A binder for this site had to solve two chemical problems at once: covering exposed leucine, isoleucine and cysteine side chains, and accommodating the arginines around them. The target was an anti-sigma factor antagonist from an unclassified Streptomyces, and the binder a helical miniprotein of 90 residues. Every structure and binding outcome here came from computation, not measurement.

Target sequence: MPDPFHTSVTTDPGGDAVLTVSGELDIVTGEELRSRLRTALDRSHTVLLDLSGVTFLDCSGLRVLLWARRQAAAEDVRLLLHAPSPAVDKILRATRLETAFTLCAPSPATAHPLLPASG

Starting binder: MRRREIKEFEYFLKKFEKIAEEFKGSDDKEKEKYVNAFLYIVVELSKKLPEYSFDYHLLKMLEEDDLDKIFSLMKDIIKSVKEEIKKLKQ

Residues below belong to the binder unless marked as the target's. Its second and third helices formed most of the interface. Each mutant was made from the working design, the best so far, and compared with it.

The first mutant was L62N+E63Q+E64R. L62 had rested on target C59, L62, L66 and T95, E63 had paired with target R69, and E64 had made a backbone hydrogen bond to target R63. With these changes, the predicted hold loosened. The binder shifted pose, bringing N62 to target R78, L80 and C104, and Q63 to target D16 and T46. Losing a leucine and two acids probably spoiled the original fit.

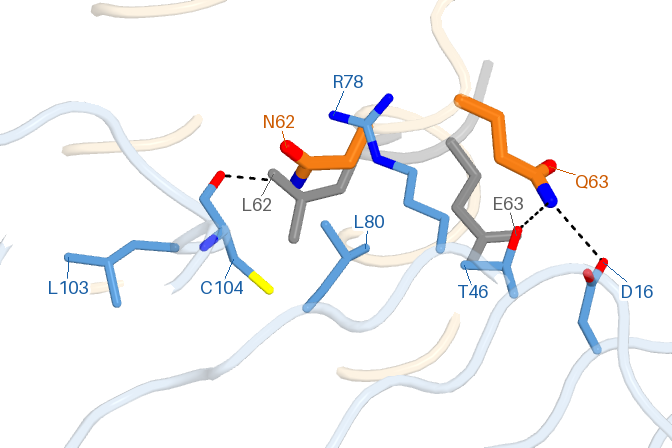
L62N+E63Q near target D16, T46, R78, L80 and C104, with the old binder laid onto the new pose, old side chains gray, new ones orange and target residues blue. In every panel, a dashed line is a polar contact in that particular model; the text follows the consensus of the predictions, so the two can differ.

In A37K+D65W, A37 had lacked a steady contact, while loop residue D65 had formed a salt bridge with target R70. This mutant was predicted to stick better, and became the working design. W65 lay against target R34, R63, V64 and W67, and K37 made no steady contact. The broad ring plausibly buried more surface, although neither change was tested alone.

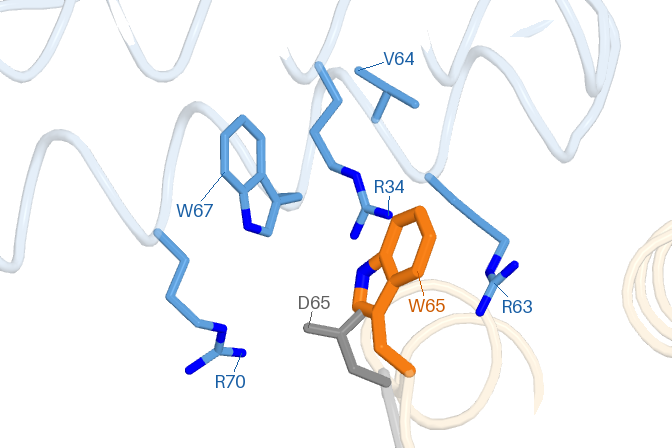
D65W with target R34, R63, V64, W67 and R70.

V43T+E51Q+W65E altered that tryptophan, along with V43, which had touched target A94, and E51, which had no steady partner. Predicted affinity decreased. E65 bridged target R34 and R70, but T43 only grazed target T95. Lost nonpolar contact may have outweighed the new charge pairs.

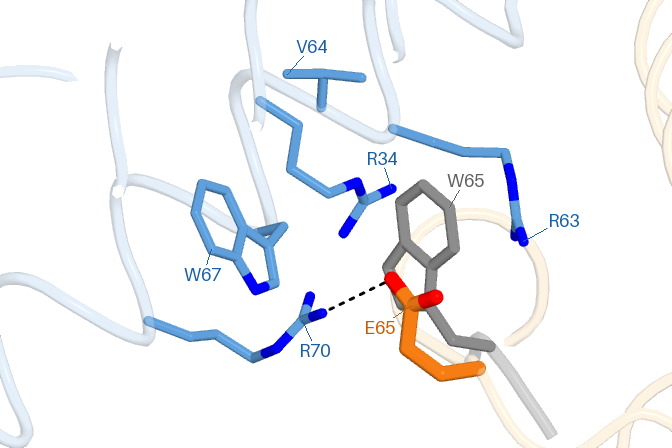
W65E with target R34, R63, V64, W67 and R70.

Next came K33F+M61F+E63Q. K33 and M61 had brushed target I27 and R63 respectively, while E63 had lain on target L66 and paired with target R69 and R70. For predicted binding, this was a large step backward. No reliable pose emerged, perhaps because of the lost charge or the added rings.

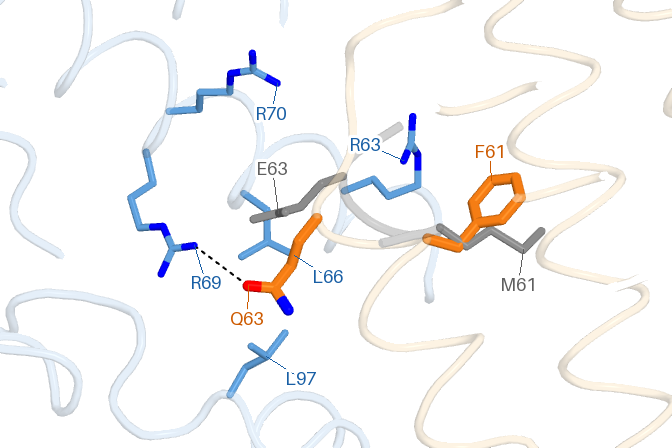
E63Q+M61F with target R63, L66, R69, R70 and L97.

L58P+L62I+E63L changed E63 again, together with L58, which had covered target T95, and L62, which had met target L62, R63 and L66. The modelled grip loosened greatly, and the binder could not be placed confidently. Proline may have disrupted the third helix, and leucine could not replace an acid's salt bridges.

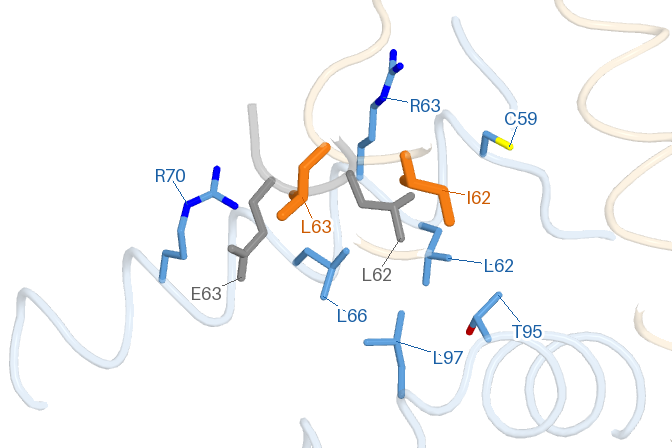
L62I+E63L with target C59, L62, R63, L66 and R70.

L39A+D55E+L62M involved the same L62, plus L39, which had leaned on target C59 and R63, and D55, which had paired with target R96. The resulting binder was expected to stick less well. M62 retained the leucine's partners, but A39 hardly reached target C59 and E55 lacked the salt bridge. Alanine probably left the patch underfilled.

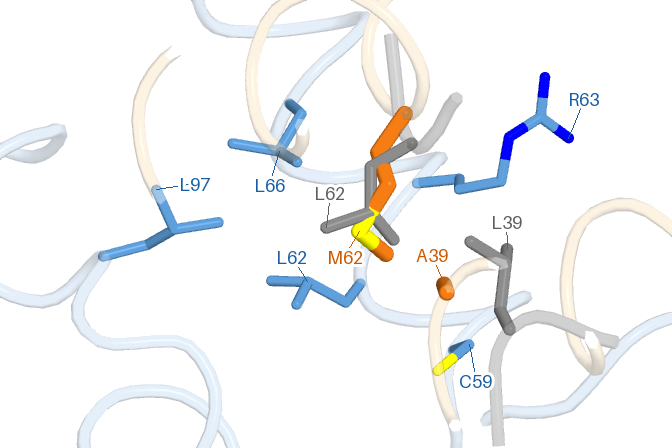
L62M+L39A with target C59, L62, R63, L66 and L97.

E32Q+D55S+E63A replaced acids that had paired with target R63, R96, and R69 plus R70, respectively. Computed affinity fell sharply. There was no trustworthy pose, consistent with this arginine-rich surface needing negative partners.

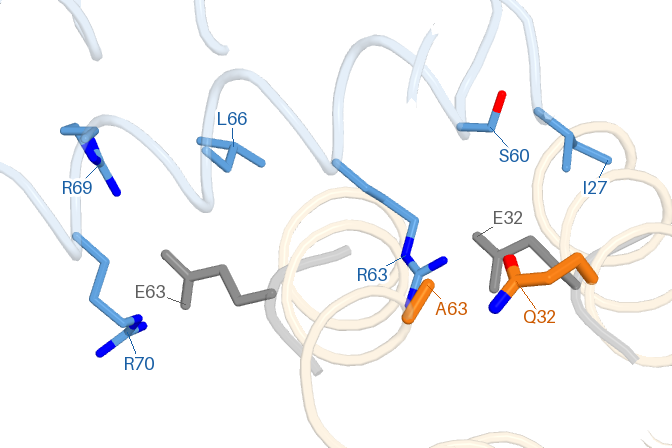
E32Q+E63A, laid onto the earlier pose, with target I27, R63, L66, R69 and R70.

In Y40D+I70L, Y40 had only skimmed target C59, and I70 target R63. The pair was a predicted setback. Both replacements remained marginal, with D40 near target D58 and C59, and E32 lost contact with target I27. Neighboring acids might have repelled, but the contacts gave no clear explanation.

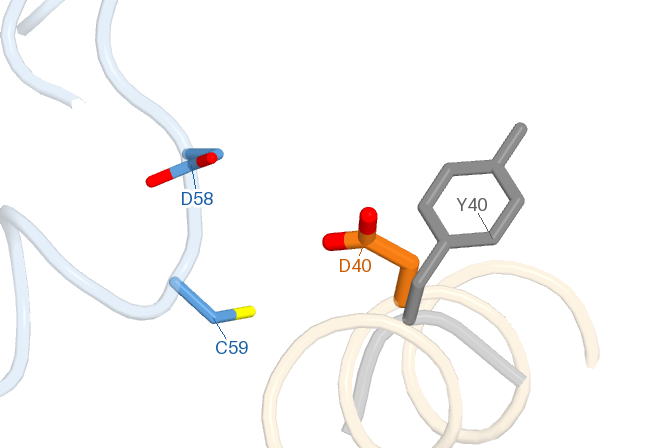
Y40D with target D58 and C59.

K33I+S46M+W65E changed K33, at the edge of target I27; S46, without a steady partner; and W65, lying on target R34, R63, V64 and W67. With these present, the predicted hold tightened, making this the working design. I33 settled on target I27, M46 reached target R96, and E65 bridged target R34 and R70. Since W65E had also appeared in a losing mutant, the new packing at 33 and 46 was the likelier benefit.

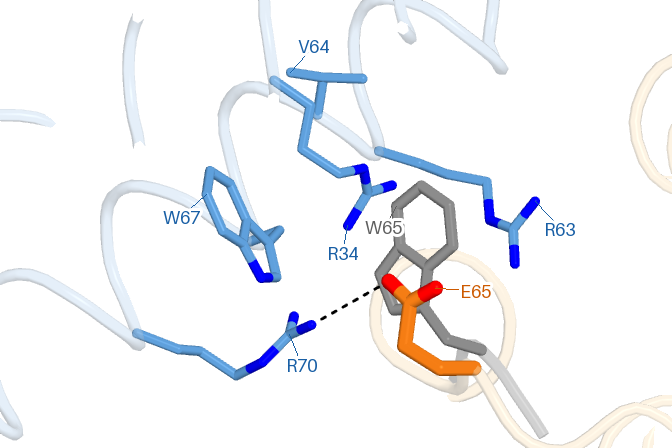
W65E with target R34, R63, V64, W67 and R70.

In V35T+L39G+I70L, V35 and I70 had lightly touched target R63, while L39 had covered target C59 and R63. This binder was predicted to stick far worse. T35 lay against target R63, but G39 scarcely met target C59. Glycine removes a side chain and tends to destabilize helices, and either effect could have mattered.

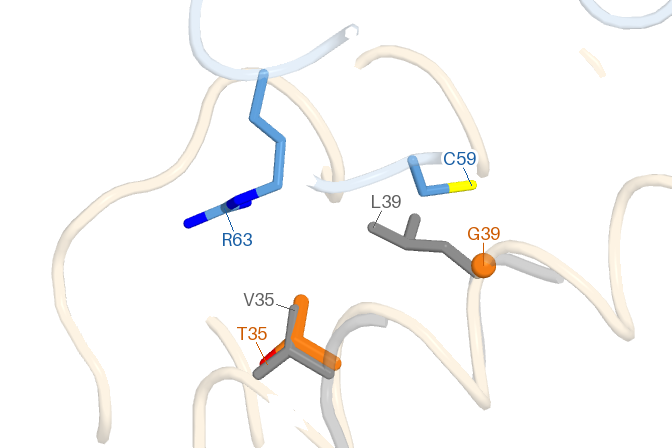
L39G+V35T with target C59 and R63.

E32H+E63D+E65R replaced glutamates paired with target R63, R69, and R34 plus R70, respectively. Expected affinity dropped steeply, and no dependable pose remained. Aspartate kept the charge but shortened the reach, while the new arginine probably faced repulsion from the target's own.

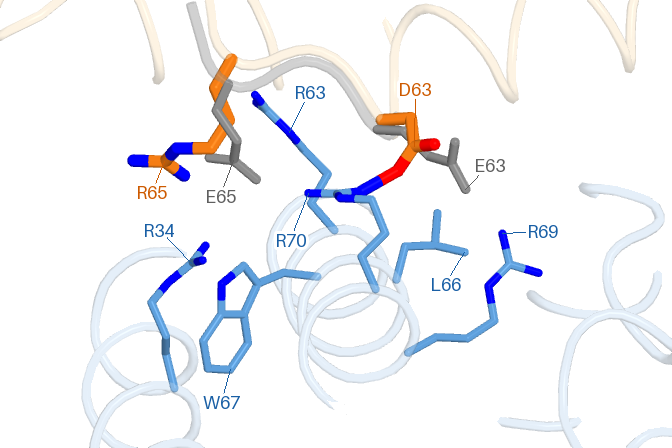
E63D+E65R with target R34, R63, L66, R69 and R70.

Before E32Q+N36G+D55E, E32 had paired with target R63, N36 had hydrogen-bonded to target D58 and the backbone of target C59 and S60, and D55 had rested on target R96. Modelled binding took a step backward. E55 gained a salt bridge to target R96, but Q32 made only a hydrogen bond to target R63, and G36 lost the asparagine's bonds. Those losses apparently went uncompensated.

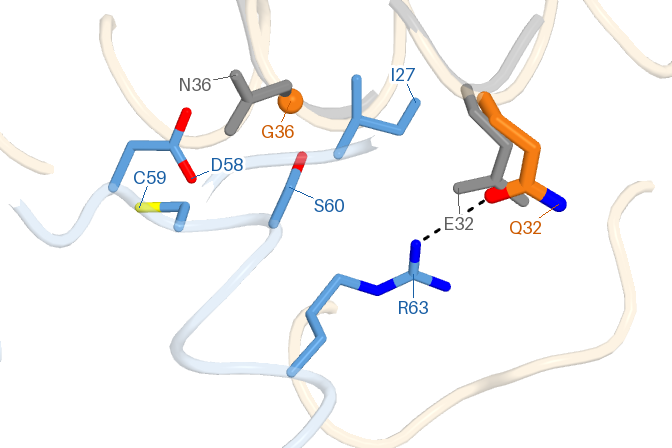
N36G+E32Q with target I27, D58, C59, S60 and R63.

N36F+L62Y+E65R removed those same asparagine bonds, the leucine on target C59, L62, R63 and L66, and the acid between target R34 and R70. The computed hold weakened greatly. Without a credible pose, crowding by the rings and charge repulsion could only be suspected.

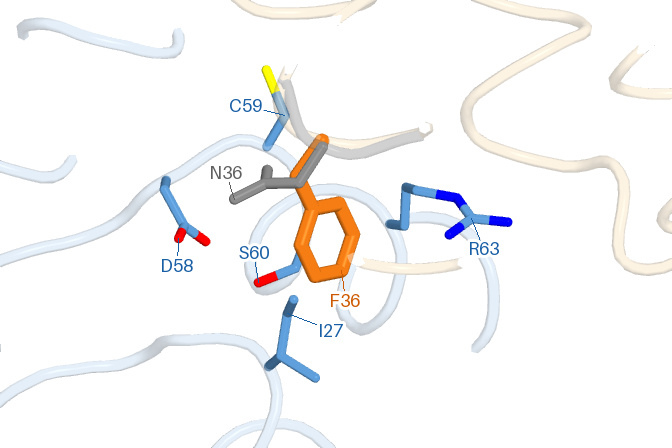
N36F, laid onto the earlier pose, with target I27, D58, C59, S60 and R63.

In E32K+V35T+L58Q, E32 had paired with target R63, V35 had grazed it, and L58 had covered target T95. The mutant was expected to stick much less well. Neither K32 nor Q58 kept a steady contact, suggesting that charge reversal and lost hydrophobic cover were costly.

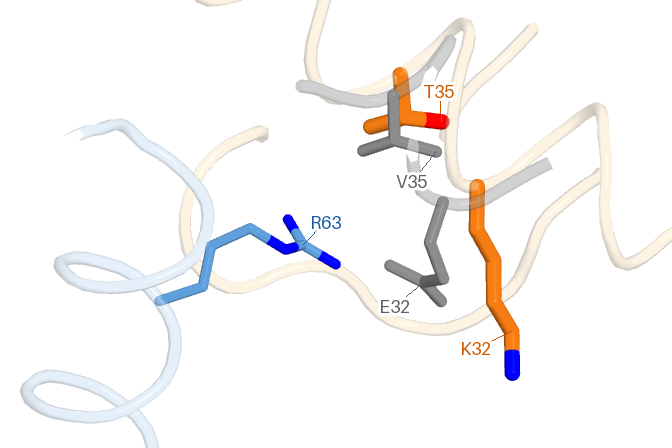
E32K+V35T with target R63.

V35T+D55E changed that valine beside target R63 and the aspartate against target R96. Predicted affinity declined. E55 added a salt bridge to target R96, but L39 lost contact with target R63. Threonine, less comfortable in a helix and more polar than valine, may have disturbed the local packing.

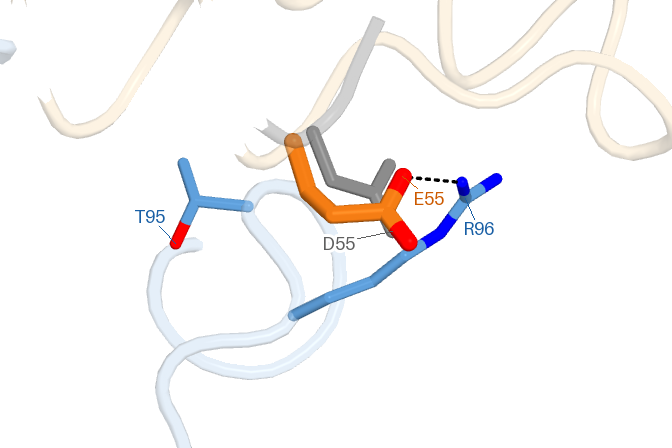
D55E with target T95 and R96.

In N36G+Y40D+D55H, N36 had bonded to target D58, C59 and S60, Y40 had skimmed target C59, and D55 had lain on target R96. This was a predicted improvement, and was carried forward. D40 hydrogen-bonded to the backbone of target C59 despite the like charge of target D58. H55 rested on target R96 and bonded to the backbone of target T95, while L59 reached target L97. N36G and Y40D had each appeared in losing mutants, so glycine may have made room for aspartate here, or histidine may have supplied the gain.

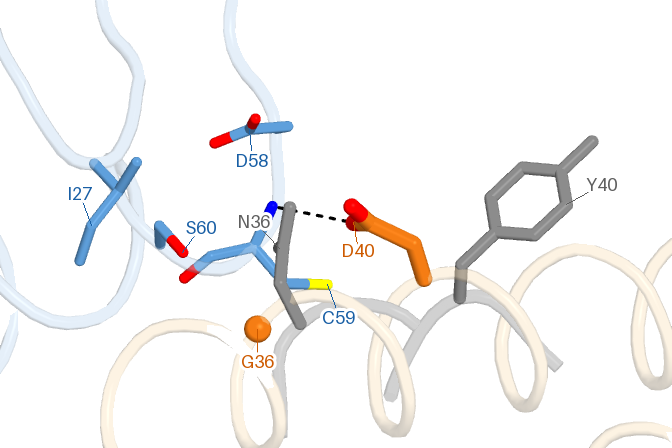
N36G+Y40D with target I27, D58, C59 and S60.

That mutant was the best overall, with a confidently modelled interface and far better predicted binding than the start. Its net changes were K33I+N36G+A37K+Y40D+S46M+D55H+D65E.

Final binder: MRRREIKEFEYFLKKFEKIAEEFKGSDDKEKEIYVGKFLDIVVELMKKLPEYSFHYHLLKMLEEEDLDKIFSLMKDIIKSVKEEIKKLKQ

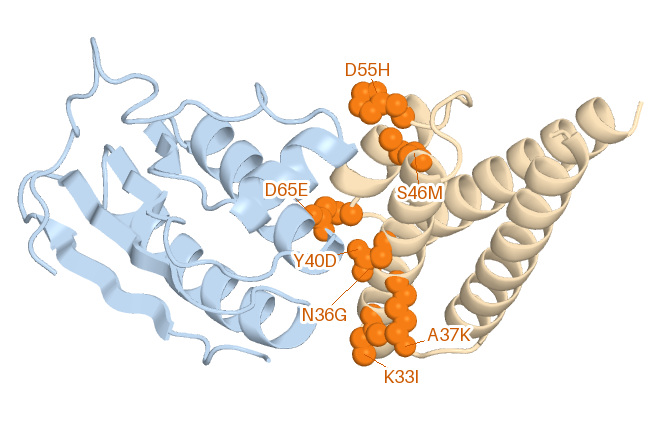
The final complex, with the target pale blue, the binder pale orange and side chains differing from the start as orange spheres.

Because changes always came in groups, preferences at single positions remained inferences. The predictions favored a nonpolar center: L39 and L62 over target C59, L62 and L66, with V35 against target R63, L58 on target T95 and L59 on target L97. Around it they favored glutamates at 32, 63 and 65, facing target R63, R69 and R70, although tryptophan also served at 65. At the edges, they favored G36, D40 and H55 as a set, with the last two bonding to the target's backbone. They disfavored shrinking L39, introducing polarity at 35, 58 or 62, placing proline in the third helix, replacing E32 or E63, and pointing positive charges at the target's arginines.